Q: Which surface does the binder cover? The target is a phage head closure protein from Bacteroides, possibly just one domain of it.

Target sequence: MQAGQLKDIIEFEKRELITNEFNEQMIEYHKCLTTKAQVEYSSGSRAIENNEMVVNYSPTFNIRYYHNINETMRIKFNNQYYRIVSIQPFKQYQYKRIITELINE

Starting nanobody: QVQLQESGGGLVQAGGSLRLSCVASGRISSEDDMVWFRQAPGKERKFVAAITGGETYYAESVKGRFTISRDNAKNTVHLQMNSLKPEDTAVYYCHSDQLSDLSDYWGKGTQVTVSS

Predicted starting complex, target first:
Amino acid sequence: MQAGQLKDIIEFEKRELITNEFNEQMIEYHKCLTTKAQVEYSSGSRAIENNEMVVNYSPTFNIRYYHNINETMRIKFNNQYYRIVSIQPFKQYQYKRIITELINE
Amino acid sequence: QVQLQESGGGLVQAGGSLRLSCVASGRISSEDDMVWFRQAPGKERKFVAAITGGETYYAESVKGRFTISRDNAKNTVHLQMNSLKPEDTAVYYCHSDQLSDLSDYWGKGTQVTVSS
């Protein structure tokens, strides 16, 4: 995989536990990395919701290997958020492949 | 439009040190990836070190011996190479992944030769 194949910009957000004024633990996400990625769609799932066809896509993001990311982070891309399912290192090609799911919020 | 120029290569005995520099012509942001790669004769180009947004990353084979740093005021990235081994012999390339225009740029390389 060559660097020229990284045609999209994605953002990683890390989770932070905070305590609000009611002494409750809450999760907040904060941007920690913006980087280029190759975005691949293997296939979308289709569902019928309220008699409409809804297509759910599960993109895979390929990024440079050297970024320090983990599965507790989420990805923001095209104003949508994606949960990281797995991170597969390809050290020979110096890339990581990140399998995700769309977060419906 | 970024041009990258490496310098600081040369011949050095094992155990010695060299400092590589990469000067960029044009705009470089602290969020752009600046990377050193190396290529030994007959081998694939391999990752050495990267600096992105103040975070540094190293190939396992160079951790503890090499240090990457950036001087944004001078548009320069350095690779301090200590405790050099013959296995470090390679052409070292500077590389920049630019976020602002989705382009990547390569320098022409500088030869590092480590003799025993």

A: It covers several strands and neighbouring loops. Its CDR3 lies over the target's Ile9, Thr35, Lys36 and Arg64, while CDR1, CDR2 and the framework gather around the target's Tyr66. Numbering is sequential along each chain, with no antibody scheme. All structures and binding effects here are computed, not measured, and may be mistaken.

Q: Call the best design so far the template. Which way does affinity move with the binder substitutions D97Y and L99F?

A: Downward, by prediction. In CDR3, Asp97 forms salt bridges with the target's Lys36 and Arg64, and Leu99 rests against its Thr35 and Lys36. The variant has no reliable placement, perhaps because it trades a complementary charge for bulk.

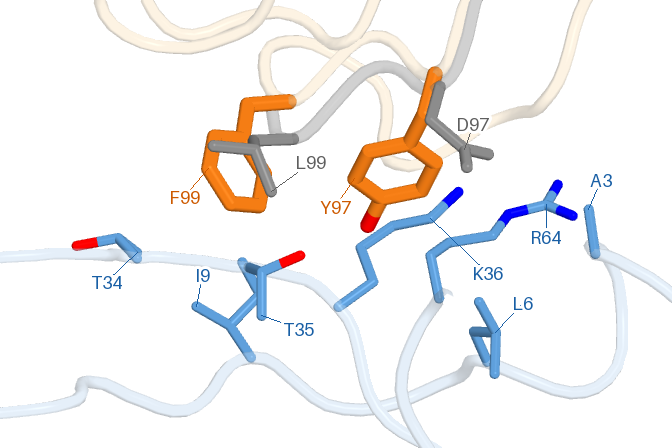
D97Y and L99F overlaid on the template's pose near the target's Lys36 and Arg64, with old side chains gray, new ones orange and target residues blue. Throughout, dashed lines are the polar contacts of just the one model drawn; the description keeps to bonds found in a majority of the models.

Q: Are H95Y and Q98V expected to enhance or reduce affinity?

A: Expected to do neither. Both CDR3 residues only graze the target beforehand. Tyr95 gains a hydrogen bond to the target's Arg64, and Val98's backbone gains one to Lys36, without evident benefit.

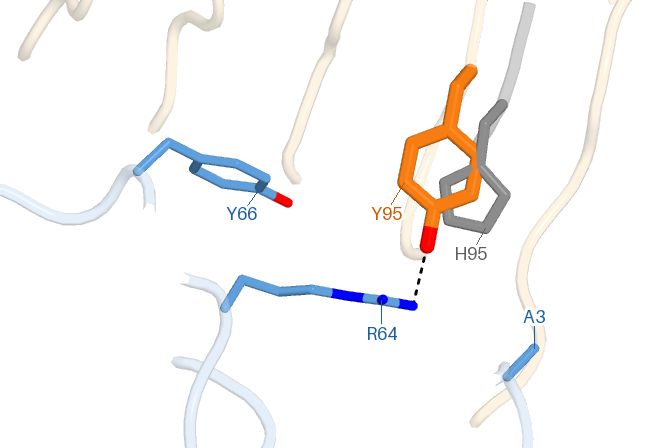
H95Y beside the target's Ala3, Arg64 and Tyr66.

Q: Does a design with D33E and L99M bind more tightly or more loosely than the template?

A: About as well, in the prediction. In CDR1, Asp33 contacts the target's Tyr66; the longer Glu33 hydrogen-bonds to Thr35, Tyr66 and His67. Met99 extends Leu99's contacts to the target's Ile9 and Thr34. The extra contacts bring no clear gain, so the template stays.

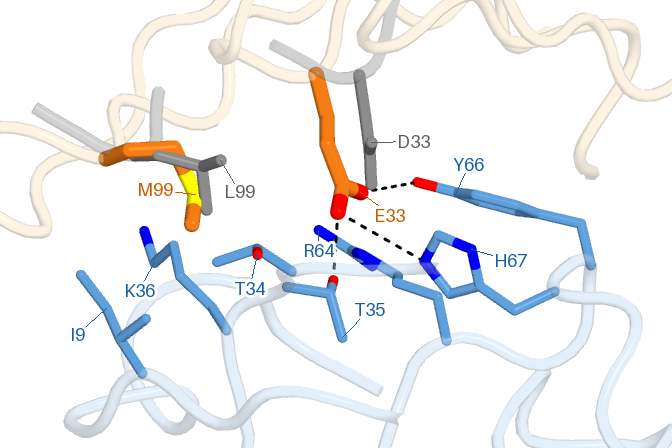
D33E and L99M among the target's Ile9, Thr35, Tyr66 and His67.

Q: Would Y57W with D97Q disrupt binding?

A: Yes, predicted binding suffers. Tyr57 in CDR2 lies along the target's Tyr66, His67 and Asn68, and the variant's position is uncertain. Neutral glutamine cannot keep Asp97's salt bridges, though the larger ring at 57 could also be responsible.

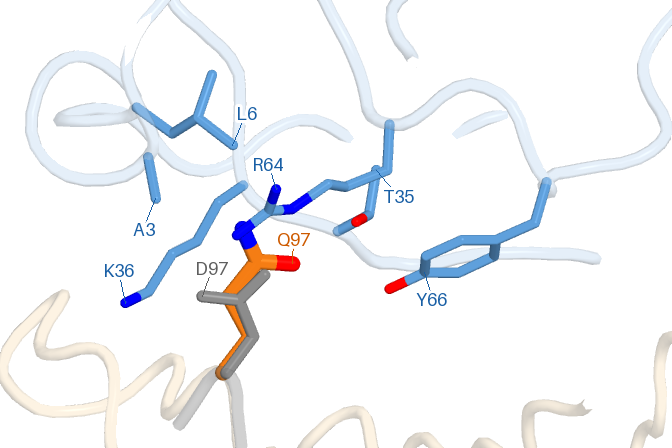
D97Q near the target's Lys36 and Arg64.

Q: If the binder carried Q98N and L102G, would binding get stronger?

A: No, it is predicted to weaken, and no dependable pose emerges. Gln98 only brushes the target's Lys36, whereas Leu102, also in CDR3, covers Ile9 and Lys36. Glycine removes that nonpolar cover and may loosen the loop.

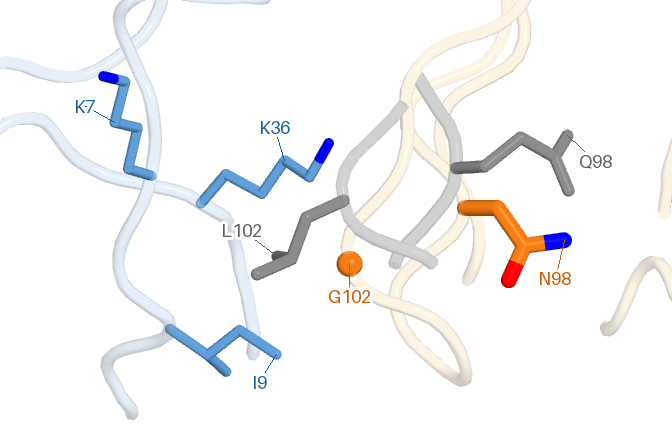
Q98N and L102G by the target's Lys7, Ile9 and Lys36.

Q: Where does affinity go with V35F and S103V?

A: Down, as modelled. Val35 in CDR1 touches the target's Tyr66, and the backbone of Ser103 in CDR3 hydrogen-bonds to Lys36. Phenylalanine may crowd the tyrosine, or branched valine may shift the backbone; the pose is too uncertain to tell.

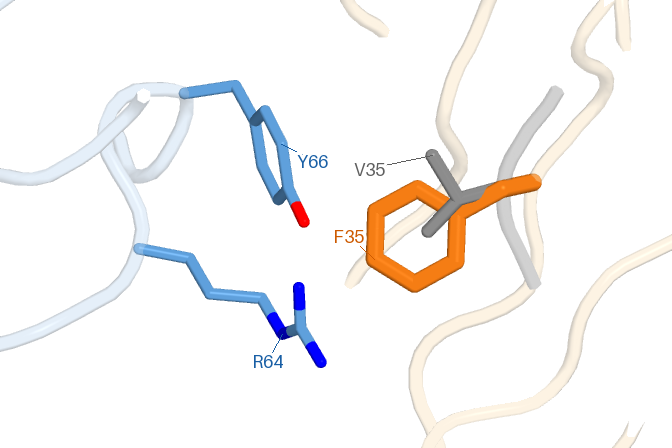
V35F next to the target's Arg64 and Tyr66.

Q: Should Q98W and S103E enhance affinity or reduce it?

A: They are expected to reduce it. Both positions adjoin the target's Lys36, which might seem to invite a glutamate, but Ser103 binds through its backbone. With no trustworthy pose, the contacts leave the loss unexplained.

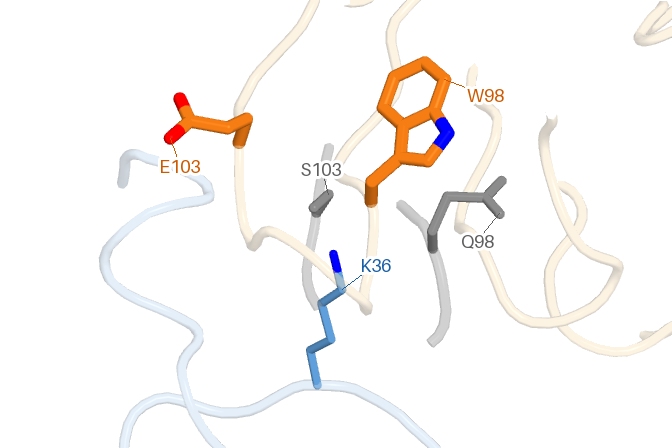
Q98W and S103E around the target's Lys36.

Q: Is binding tighter or looser with Y57V and L99E?

A: Looser, by prediction, with no settled placement. Valine removes the ring lying along the target's Tyr66 to Asn68, while glutamate puts a charge where leucine meets its Thr35 and Lys36. Either could be costly.

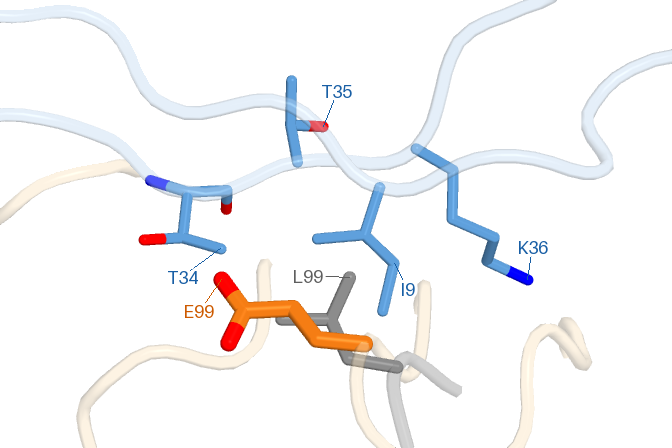
L99E facing the target's Ile9, Thr34, Thr35 and Lys36.

Q: Would D33S, A50V, E55W and D97E together disrupt binding?

A: No, they greatly enhance predicted binding, and this design becomes the template. In CDR2, Glu55 has no steady contact, but Trp55 spreads over the target's Lys14, Cys32, Leu33 and Met73 and hydrogen-bonds to the backbone of Asn68. Its broad ring suits that largely nonpolar patch. Val50, like the alanine before it, touches the target's Tyr66.

Glu97 exchanges Asp97's salt bridges for hydrogen bonds to the target's Thr35, Tyr66 and His67, still lying against Lys36. Ser33 gives up Asp33's hold on Tyr66 and merely grazes His67, perhaps leaving room for the glutamate.

Elsewhere, the binder's Asp104 gains a salt bridge to Lys36 and its Phe37 meets Tyr66, while Tyr57 loses His67 and Leu99 loses Lys36. No single substitution can be given the credit.

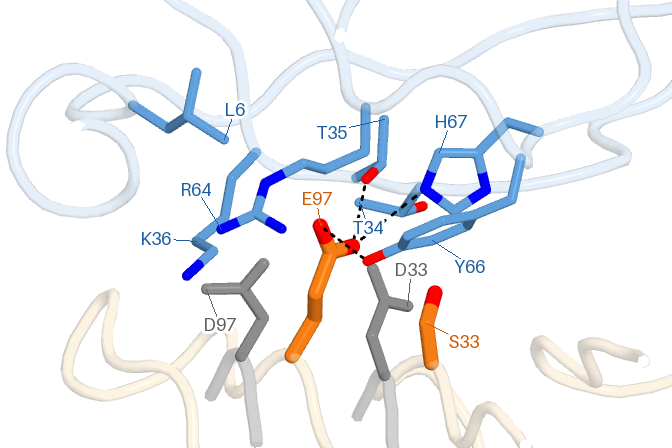
D97E and D33S near the target's Thr35, Lys36, Tyr66 and His67.

Q: Would S33K and E97F make binding stronger?

A: No, it is predicted to weaken sharply, with no credible pose. Phenylalanine cannot make Glu97's hydrogen bonds to the target's Thr35, Tyr66 and His67, and lysine brings length and positive charge close to His67.

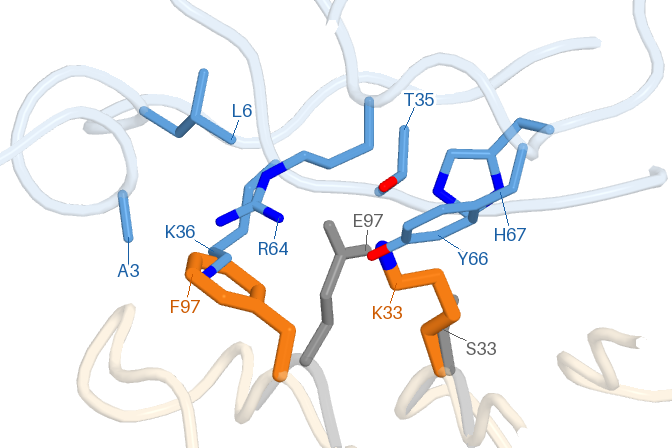
S33K and E97F overlaid on the template's pose near the target's Thr35, Tyr66 and His67.

Q: Which direction does affinity take with E31G and Y57I?

A: Steeply downward, in the prediction. Glycine deletes the salt bridge between Glu31 in CDR1 and the target's Lys31, and isoleucine replaces the ring touching its Tyr66 and Asn68. The complex is left ill-defined, and the two effects cannot be separated.

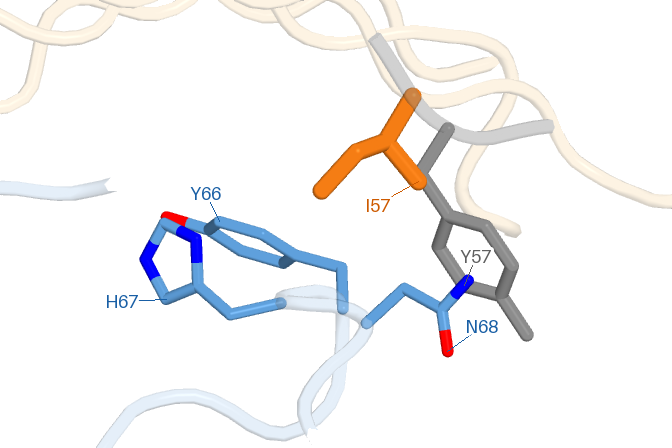
Y57I alongside the target's Tyr66, His67 and Asn68.

Q: Are E97D and Q98G expected to be enhancing or reducing?

A: Expected to be reducing. Asp97 forms a salt bridge with the target's Lys36 and keeps the bond to Tyr66, but loses Thr35 and His67, probably for lack of reach. Gly98 gains a backbone hydrogen bond to Lys36, while the binder's Ser103 loses its own.

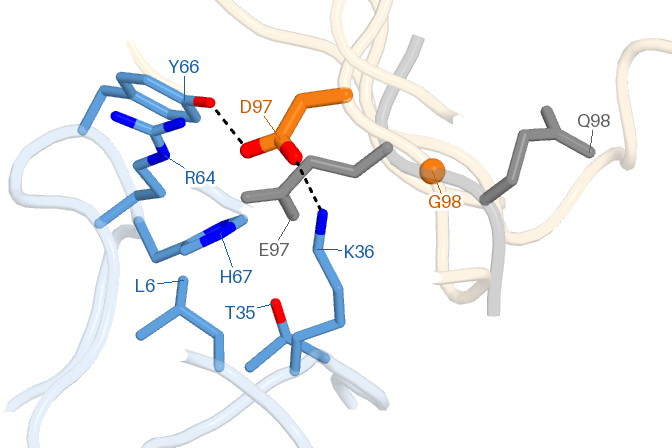
E97D and Q98G near the target's Thr35, Lys36, Tyr66 and His67.

Q: Does a design with Y57K and D104V hold the target more tightly or more loosely?

A: Far more loosely, as computed, and its placement is unresolved. Asp104 in CDR3 touches the target's Ala3 and pairs with Lys36 and Arg64; valine cannot form those salt bridges. Lys57 also replaces an aromatic contact with a positive charge.

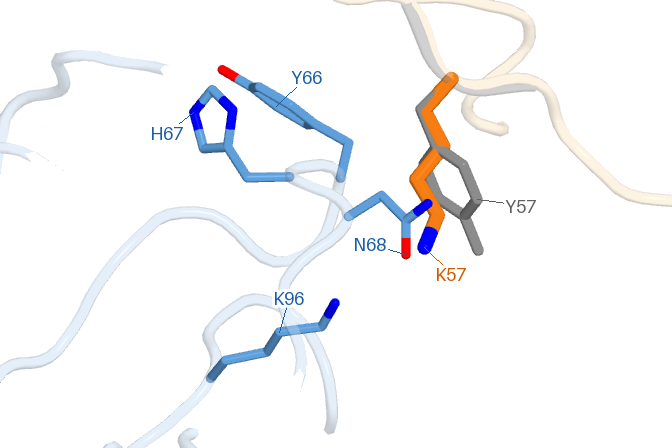
Y57K overlaid on the template's pose by the target's Tyr66, His67 and Asn68.

Q: Would H95Y and Q98V disrupt binding on the present template?

A: No, they enhance predicted binding and are carried forward. His95 only skims the target's Arg64 and Tyr66, whereas Tyr95 settles against Tyr66. Val98, like glutamine, just brushes Lys36. The ring contact is a plausible cause, and since this pair made no difference earlier, its value seems to depend on its neighbours.

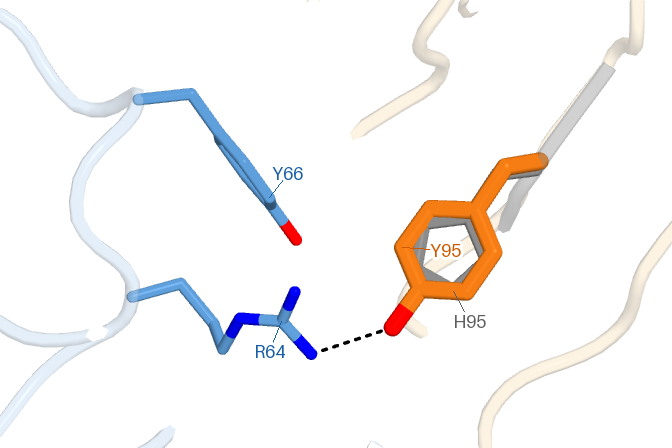
H95Y with the target's Arg64 and Tyr66.

Q: If the binder carried V50I, Y95P, E97D and L102V, would binding strengthen?

A: No, a large loss is predicted, without a convincing pose. Val50, Tyr95 and Glu97 all touch the target's Tyr66, and Leu102 covers its Lys7, Ile9 and Lys36. Proline removes a ring and may distort the backbone, isoleucine adds bulk, and the other two substitutions shorten side chains. Any could contribute.

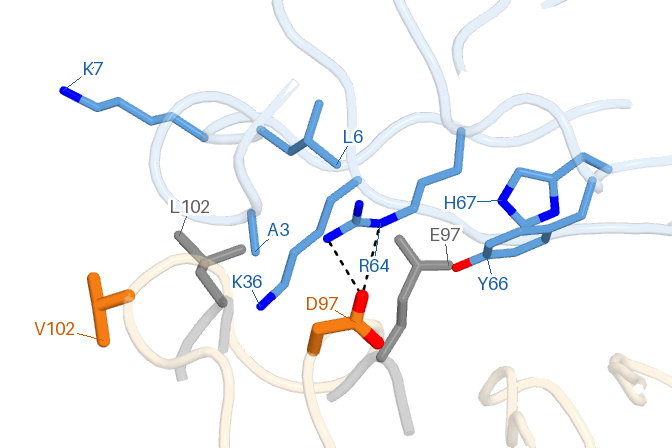
E97D and L102V near the target's Lys7, Lys36, Tyr66 and His67.

Q: How does affinity move with T52L and L99K?

A: Far downward, by prediction. Thr52 in CDR2 touches the target's Leu33, and Leu99 its Ile9, Thr34 and Thr35. No firm pose remains. Leucine may be too large at 52, or Lys99 may be repelled by the target's nearby Lys36.

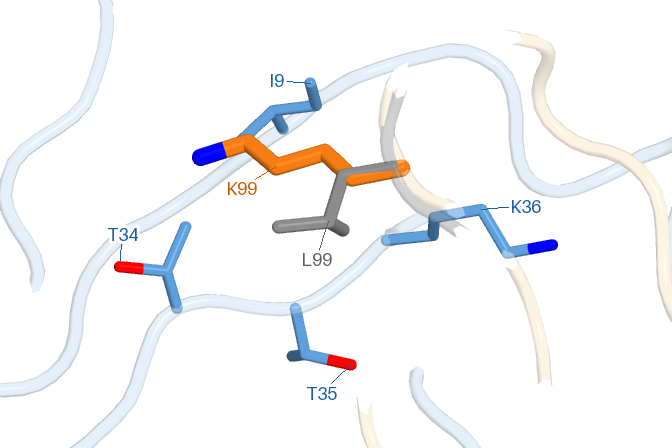
L99K overlaid on the template's pose by the target's Ile9, Thr35 and Lys36.

Q: Are V50A, W55E, Y95H and V98T expected to enhance or reduce affinity?

A: Expected to reduce it greatly. Glu55 abandons the tryptophan's patch and only grazes the target's Asn68. Ala50 still touches the target's Tyr66, but His95 hardly does, and the binder's Phe37 loses it. New contacts from Thr98's backbone to Lys36 and from Tyr57 to Tyr65 do not compensate. Glu97 and Ser33 remain, so they appear insufficient by themselves.

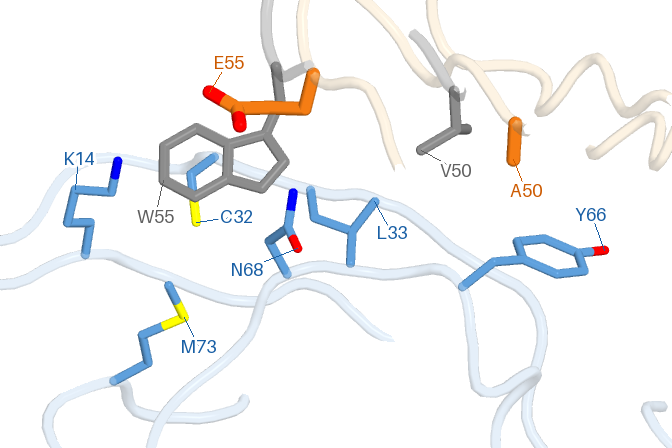
W55E and V50A near the target's Lys14, Leu33, Tyr66 and Met73.

Q: With Y57N and L99N, is binding tighter or looser than the template's?

A: Tighter, as predicted, so both are kept. Asn57 retains the tyrosine's contact with the target's Asn68 and adds a hydrogen bond to the backbone of Tyr66. Asn99 keeps Ile9, gives up Thr34 and Thr35, and meets Lys36, hydrogen-bonding to its backbone. Small neutral amides seem well suited to these exposed backbone groups.

The binder's Phe37 and Tyr95 also reach the target's Met1, and Trp55 leans on Asn68. Meanwhile, Leu102 leaves Ile9 and Lys36, and Glu97 no longer presses against Tyr66, though their hydrogen bond persists.

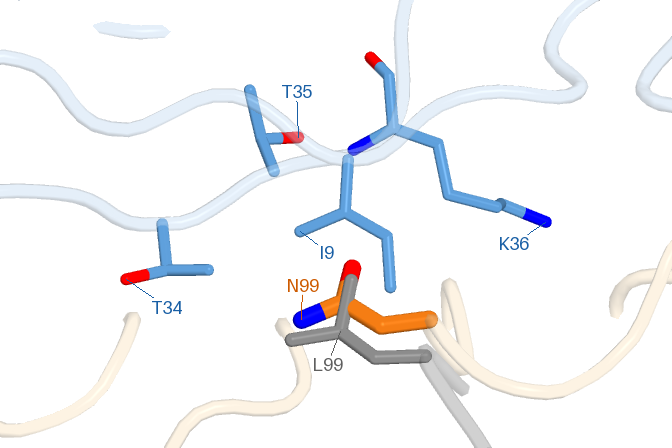
L99N beside the target's Ile9, Thr34, Thr35 and Lys36.

Q: Which design is best overall?

A: That last one, carrying D33S, A50V, E55W, Y57N, H95Y, D97E, Q98V and L99N. It has a confidently modelled interface and is predicted to bind far better than the start.

Final sequence: QVQLQESGGGLVQAGGSLRLSCVASGRISSEDSMVWFRQAPGKERKFVAVITGGWTNYAESVKGRFTISRDNAKNTVHLQMNSLKPEDTAVYYCYSEVNSDLSDYWGKGTQVTVSS

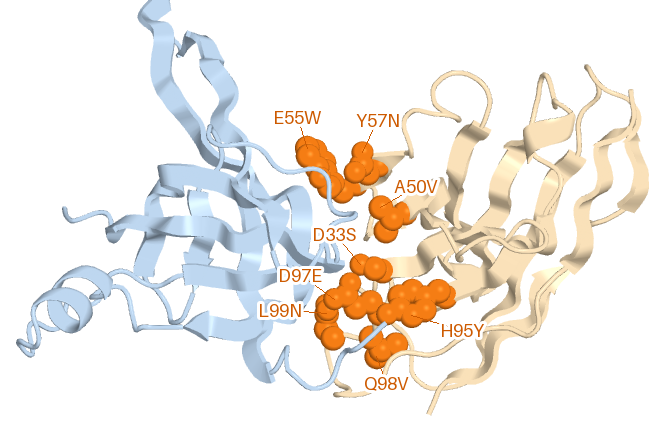
The final complex, with the target pale blue, the binder pale orange and side chains that differ from the start as orange spheres.

Q: What does this target want from a binder?

A: The predictions favor surrounding the target's Tyr66 with nonpolar and aromatic side chains: the binder's Val35, Phe37, Phe47, Val50 and Tyr95. They favor tryptophan at 55 over the target's Lys14, Cys32, Leu33 and Met73, and glutamate at 97, long enough to bond with Thr35, Tyr66 and His67. The target's Lys36 is best served by Asp104 and hydrogen bonds from the CDR3 backbone. Asparagines at binder positions 57 and 99 suit the target's backbone.

They disfavor removing the acids at 31, 97 or 104, shrinking Leu102, enlarging residues 35 or 52, and placing lysine at 33 or 57 or either charge at 99. Because every substitution comes with others, these preferences remain inferences from combinations.